Fitting a nanobody to adenylyl-sulfate kinase

A phenylalanine sits among acidic residues on the last helix of bacterial adenylyl-sulfate kinase, an oily ring in charged surroundings. That helix, a neighbouring helix and the chain's tail form the site for the nanobody studied here. Every structure and outcome below comes from computation, and none has been confirmed by experiment.

The target sequence is: MSNIHPHATLPRQDKETLLGQSGVVLWFCGLSGSGKSTVAAGVERVLHQQGRFTIRLDGDNLRTGLNANLSFGDDDRLENIRRTAELAKILSQNGVIVLCSLITPRGIHRDLARGIIGPDFAEVYVKASYAACEARDVKGLYAKAAKGEVAHFTGRDSSFEEPQHADLVIDTEKLSVEDAVFEVLEFLSSRNAPV

The starting nanobody is: EVQVVESGGGLVQPGGSLRLSCAASGFSSSTRIINMGWYRQAPGNQHERVAIINSNGRAKYPDSVKGRFTISRDNAKNTGYLQMNSLKSEDTAVYYCATFALFPGLTVYNYWGQGTQVTVSS

Structure prediction before any mutation:
Amino acid sequence: MSNIHPHATLPRQDKETLLGQSGVVLWFCGLSGSGKSTVAAGVERVLHQQGRFTIRLDGDNLRTGLNANLSFGDDDRLENIRRTAELAKILSQNGVIVLCSLITPRGIHRDLARGIIGPDFAEVYVKASYAACEARDVKGLYAKAAKGEVAHFTGRDSSFEEPQHADLVIDTEKLSVEDAVFEVLEFLSSRNAPV
Amino acid sequence: EVQVVESGGGLVQPGGSLRLSCAASGFSSSTRIINMGWYRQAPGNQHERVAIINSNGRAKYPDSVKGRFTISRDNAKNTGYLQMNSLKSEDTAVYYCATFALFPGLTVYNYWGQGTQVTVSS
Repeated sequence: MSNIHPHATLPRQDKETLLGQSGVVLWFCGLSGSGKSTVAAGVERVLHQQGRFTIRLDGDNLRTGLNANLSFGDDDRLENIRRTAELAKILSQNGVIVLCSLITPRGIHRDLARGIIGPDFAEVYVKASYAACEARDVKGLYAKAAKGEVAHFTGRDSSFEEPQHADLVIDTEKLSVEDAVFEVLEFLSSRNAPV
Repeated sequence: EVQVVESGGGLVQPGGSLRLSCAASGFSSSTRIINMGWYRQAPGNQHERVAIINSNGRAKYPDSVKGRFTISRDNAKNTGYLQMNSLKSEDTAVYYCATFALFPGLTVYNYWGQGTQVTVSS
């Protein structure tokens, strides 16, 4: 790293003044089928109607491009998280509201993302039991996992470590999508002033 | 139908106090008021937010009014309040209440009142 010469860029405050908002990363974690992407999409929709500029970083969407070369094995899950966190950091440091939705099943995964992103990072745990997620089975992934057709499926083949330090917990077995989105917006409003 | 109406403005001496009220009405029971905020505009200036409060009662203030202004809300009445103490001549402005309401289907509307004049003058 001795030959790297960082170049000066416009200060974050200049970018945030231009955008009329403050950068933040909402990191939605939880099981497949817990509602992470649904809640994140609802938050995106509401923020957009408010005139906020947001970017979604969805694990499935990233695997169609930036992360297309990554599998679901442990090493590649870690690399997927690292790339996503580095991208989220760049975006939030330029005043973007970043909505990340990734399973991030282990505490060390979430700690890695938090370490990279820093003070802009907020963990939103989208909570639903494995049984509830299996009953929903939106993508047929639970059925495939039961037949052994999906390697490394979280919750069946490897554990999901429930967050102990989430900044917000959203229980989708108890909350409608609209109620869940409202709670996230309240959290964001209390931590980041609207324009 | 939906109405946001400010009241409580007026003329006050420096160091005095005023309490503004914001009555929001005409919302259905399925609509959520996420935030209520107070903004002010002096002639020739853009709107400056002076207070915002969420449904859980958490509030934020800019440094220019922190410690002097207090926002509160009564969720049952859809009414917000701004207590302004230790008023200064630079607080002279038209004060607007704004509500940020979430409607069914994740549709958002912002509603602004017509404004109430606050004048701080000896």

Numbering is sequential along each chain and follows no antibody scheme. In the starting model, the binder's CDR1 loop reaches the phenylalanine, target F182, through R32, which also forms a salt bridge with target D179. CDR2 meets target E186, S190 and P194, while CDR3 spans both helices. Each step alters the incumbent, the best design so far, and its edits are kept only if the variant ranks higher.

What is the net effect on binding when the incumbent takes the CDR3 edit V108D? A net loss is predicted. The valine rests against target V46 and Q49, and its backbone hydrogen-bonds to Q49. With aspartate, the binder cannot be placed reliably, plausibly because a charged group gives up water and gains little beside a nonpolar side chain.

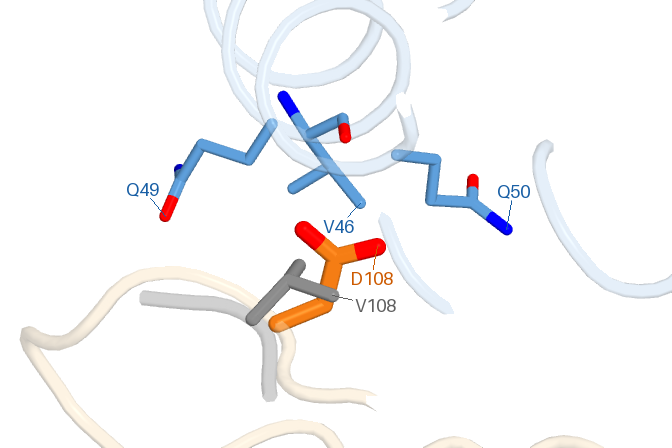
V108D is laid onto the earlier design's pose, with the old side chain gray, the new one orange and target V46, Q49 and Q50 blue. These views use one predicted model apiece and draw its polar contacts as dashes; some don't hold up in repeat predictions, and the text doesn't count them.

What does N56Y, in CDR2, do to binding? It is predicted to impair it. The asparagine only grazes target E186, and the tyrosine variant has no dependable pose. A bulky ring may suit this acidic patch poorly, though so faint a contact settles little.

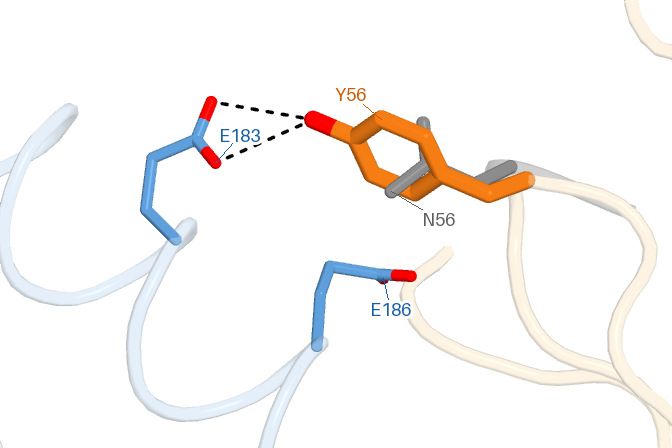
N56Y is shown beside target E183 and E186.

Is the K60R variant a stronger binder than the incumbent? No, it is modelled as weaker. This CDR2 lysine just brushes target A193 in the tail, and with arginine the binder's placement becomes uncertain. The charge is unchanged, so the larger end group may be responsible.

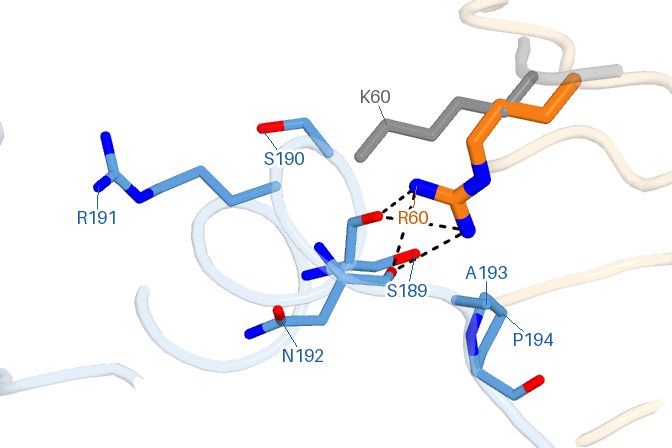
K60R is shown with target S189 through P194.

Is the N54H variant a stronger binder? No, it is expected to bind about as well, so the incumbent stays. Neither residue holds a steady target contact from this CDR2 position. The pose does shift: binder L106 loses its backbone hydrogen bond to target R45, and binder V108 no longer leans on target Q49. Contacts can evidently change without moving the ranking.

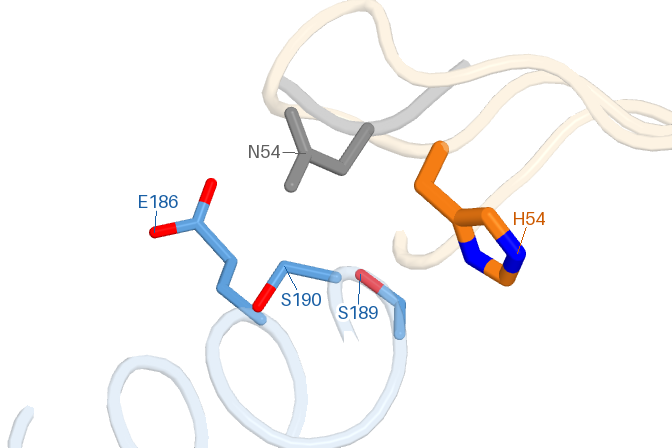
N54H is shown near target E186, S189 and S190.

What is the net effect of making N35Y and T107E together? The prediction is a net loss in binding. Binder N35, in CDR1, lightly touches target P194, while binder T107, in CDR3, skims target R45 and Q49. A glutamate could in principle pair with that arginine, but no trustworthy pose emerges, and the loss cannot be assigned to either edit alone.

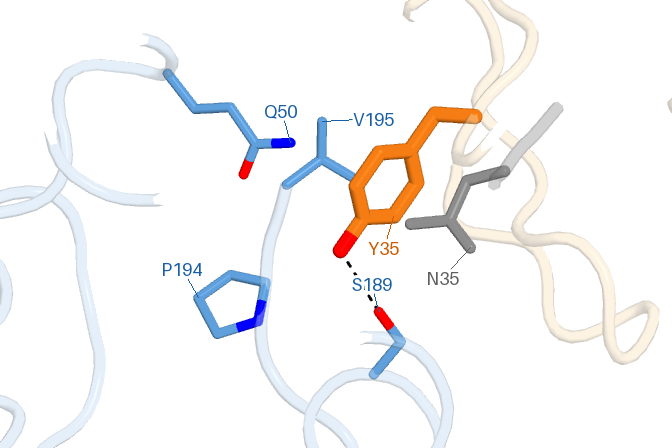
N35Y is shown with target Q50, S189, P194 and V195.

What does L106F do to binding? It impairs the modelled binding. This CDR3 leucine nestles among target R45, V46, E178 and V181, bridging the helices, and its backbone hydrogen-bonds to target R45 and Q49. Phenylalanine is also hydrophobic, yet leaves the pose unresolved, which suggests that size and shape matter here.

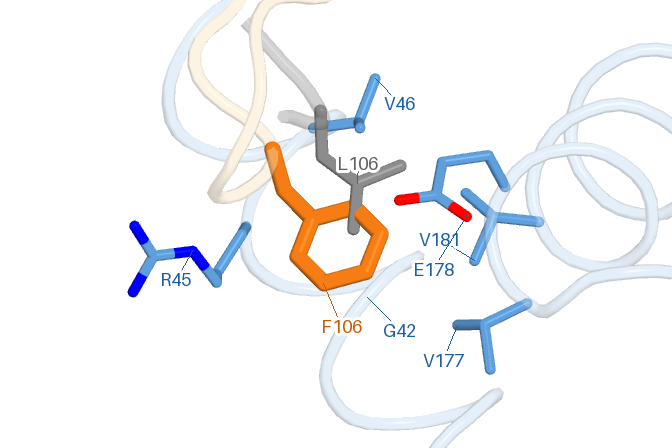
L106F is shown among target G42, R45, V46, E178 and V181.

Is the V108L variant a stronger binder than the incumbent? No, it is predicted to be weaker. Valine's contacts with target V46 and Q49 give way to an uncertain placement. Since leucine is uncharged, charge cannot be the whole story at this position; valine's compact shape probably counts too.

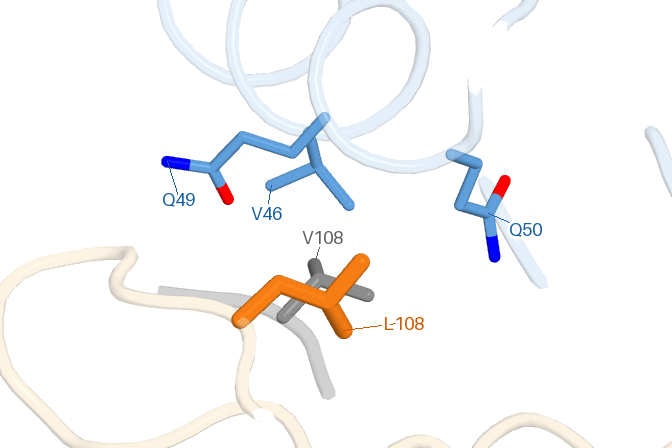
V108L is shown against target V46, Q49 and Q50.

Is the variant with F100H and L106Y a stronger binder? No, its computed binding is weaker. In CDR3, F100 lies against target Q50 and L106 sits between the helices, but the variant has no reliable arrangement. The result is consistent with a ring fitting badly at 106, although the histidine may also contribute.

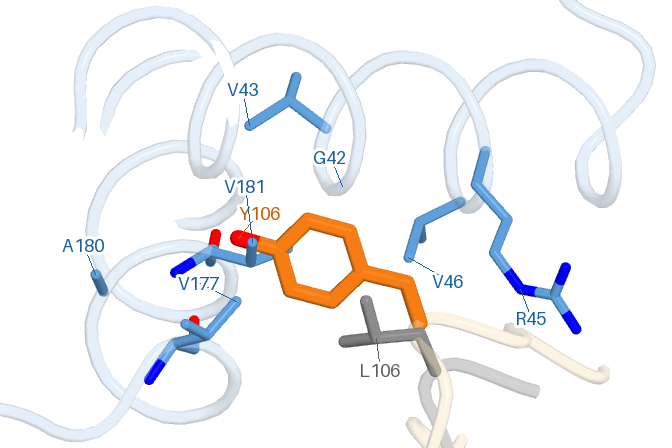
L106Y is laid onto the earlier design's pose, near target G42, R45, V46, V177 and V181.

What is the net effect when the incumbent takes K60N? A large net gain in binding is predicted, and this variant becomes the incumbent. Where lysine brushed target A193, asparagine lightly meets target S190, R191 and N192. The clearer changes lie elsewhere. Binder I34 settles against target L185, binder N35 meets target S189, and binder R49 hydrogen-bonds to the backbone of target N192, although binder L106 loses its backbone bond to target R45. A shorter, neutral side chain may let this side of the nanobody sit more snugly against the helix end and tail.

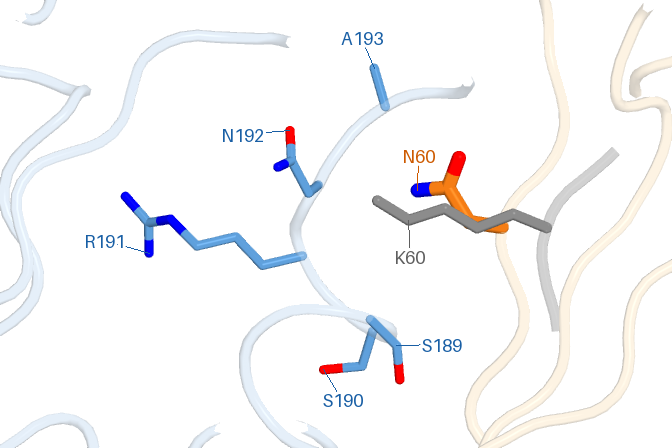
K60N is shown with target S189 through A193.

What does N60M do to binding? It severely impairs predicted binding. The asparagine's light contacts with target S190, R191 and N192 give way to no dependable pose. Methionine is neutral too, so removing lysine's charge seems insufficient. The position appears to prefer something short and polar.

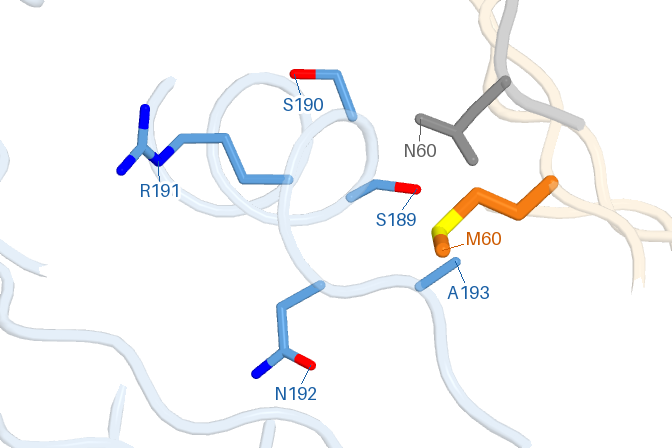
N60M is shown beside target S189 through A193.

Is the V108I variant a stronger binder than the incumbent? No, it is modelled as far weaker. Isoleucine keeps valine's branching and adds just one carbon, yet the fit against target V46 and Q49 is replaced by an uncertain placement. Together with the aspartate and leucine results, this suggests a nonpolar spot with little spare room.

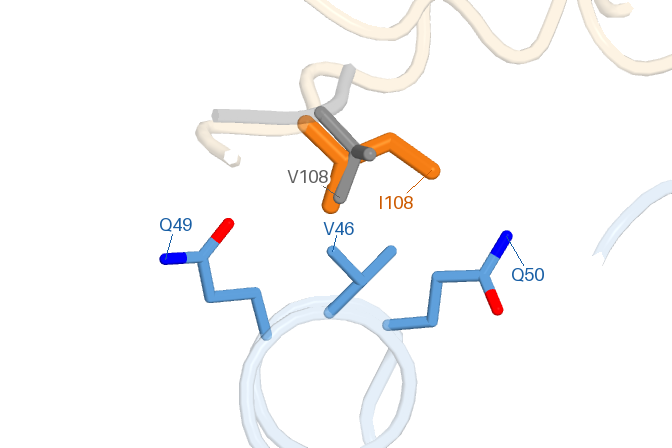
V108I is shown with target V46, Q49 and Q50.

Is the S55Y variant a stronger binder? No, it is expected to be weaker. This CDR2 serine hydrogen-bonds to target E186 through both backbone and side chain, whereas tyrosine lies against target F182 instead. Binder I52 and N54 gain contacts with target P194 and S189, respectively, but the contacts that binder I34, N35 and R49 acquired with K60N disappear. The ring seems to win its aromatic partner at the expense of the wider fit.

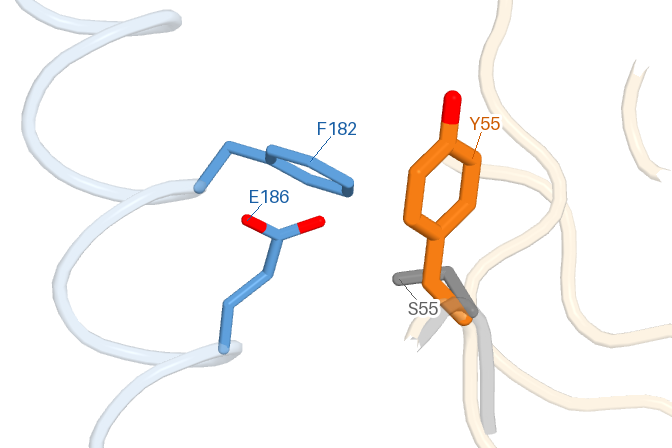
S55Y is shown with target F182 and E186, the old binder laid onto the new pose.

What is the net effect of giving the incumbent N56K? The prediction is a net gain in binding, and the edit is carried forward alongside K60N. In the incumbent, the asparagine makes a backbone hydrogen bond to target E186. Lysine forms salt bridges with target E183 and E186, while binder N54 loses its contact with E186. A flexible, positive side chain plausibly complements this acidic face in a way the earlier tyrosine cannot.

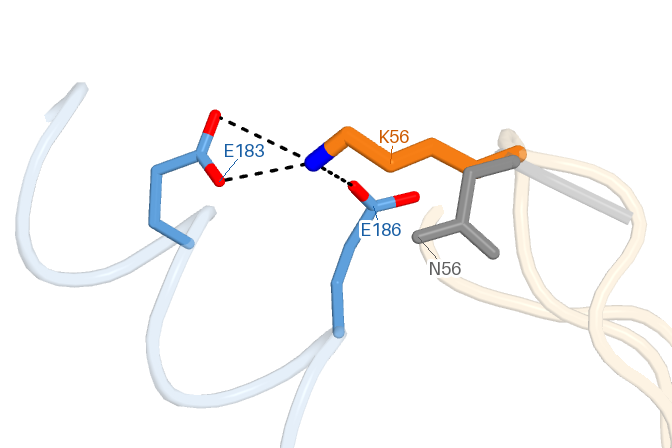
N56K is shown beside target E183 and E186.

What do N60S and L102R together do to binding? They are predicted to impair it greatly. Binder N60 by now hydrogen-bonds to the backbone of target S190, and binder L102, in CDR3, rests on target F182. The variant cannot be placed with confidence. Serine may be too short for that bond, and arginine may make a poor substitute for a nonpolar contact, but this step does not separate the two.

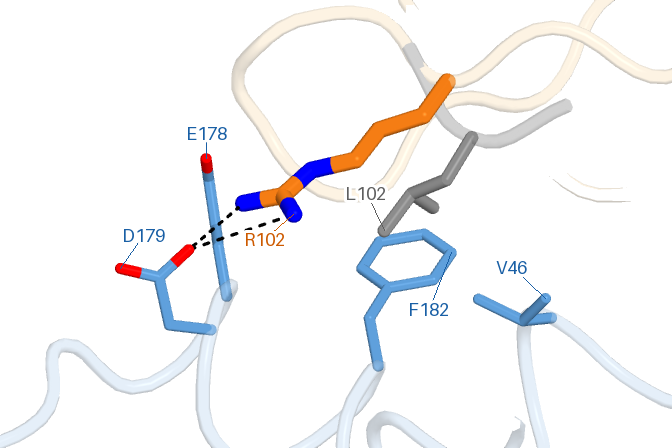
L102R is shown among target V46, E178, D179 and F182.

Is the variant with S55G and R58Q, both in CDR2, a stronger binder than the incumbent? Yes, it is computed to be stronger, and both edits are kept. Glycine gives up serine's side-chain hydrogen bond to target E186 but retains the backbone one, and glutamine lies against target S190 as arginine did. Binder N54 and K56 now press against target E186, while binder I34 loses touch with it. Glycine may help the loop settle, or glutamine may be easier to accommodate; neither can take the credit alone.

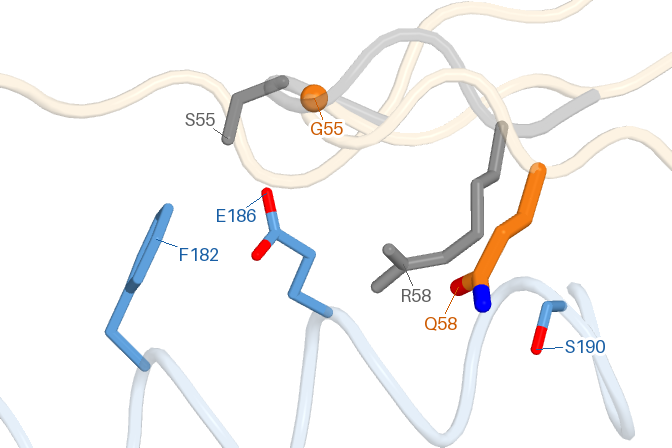
S55G and R58Q are shown with target F182, E186 and S190.

The best design overall carries S55G, N56K, R58Q and K60N. It ranks far above the start, and its interface is predicted with confidence. Its sequence is: EVQVVESGGGLVQPGGSLRLSCAASGFSSSTRIINMGWYRQAPGNQHERVAIINGKGQANYPDSVKGRFTISRDNAKNTGYLQMNSLKSEDTAVYYCATFALFPGLTVYNYWGQGTQVTVSS

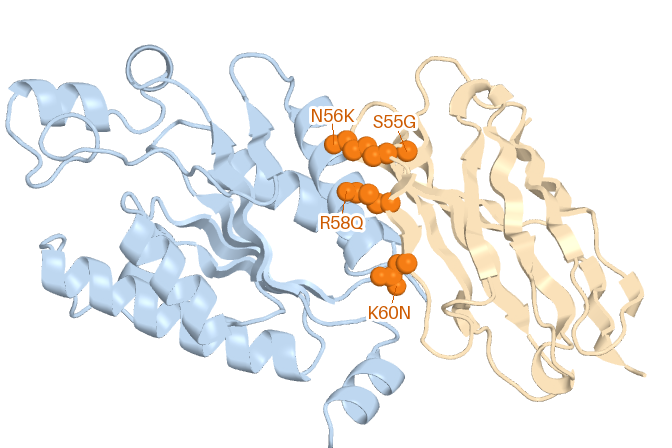
The whole complex is shown with the target pale blue, the binder pale orange and the side chains that differ from the start as orange spheres.

What, then, does this target want from a binder? Across the two helices, the predictions favor closely sized aliphatic side chains: binder L106 against target V46, E178 and V181, and binder V108 against target V46 and Q49, both with backbone hydrogen bonds to Q49. Binder F100 meets target Q50 nearby, and the backbone of binder G105 bonds to target E178. Target F182 is covered by binder I34, L102 and R32, the last also pairing with target D179, though none of these three is tested alone.

Along the acidic face, the predictions favor lysine at binder position 56 to pair with target E183, and a CDR2 loop that hydrogen-bonds to target E186, with G55 and Q58 supported as a pair. Near the tail they favor a short, polar asparagine at binder position 60, while binder N35, I52 and Y39 meet target S189, A193 and V195, respectively. They disfavor aromatic rings at binder positions 55, 56 and 106, long side chains at 60, and either a negative charge or even one extra carbon at 108.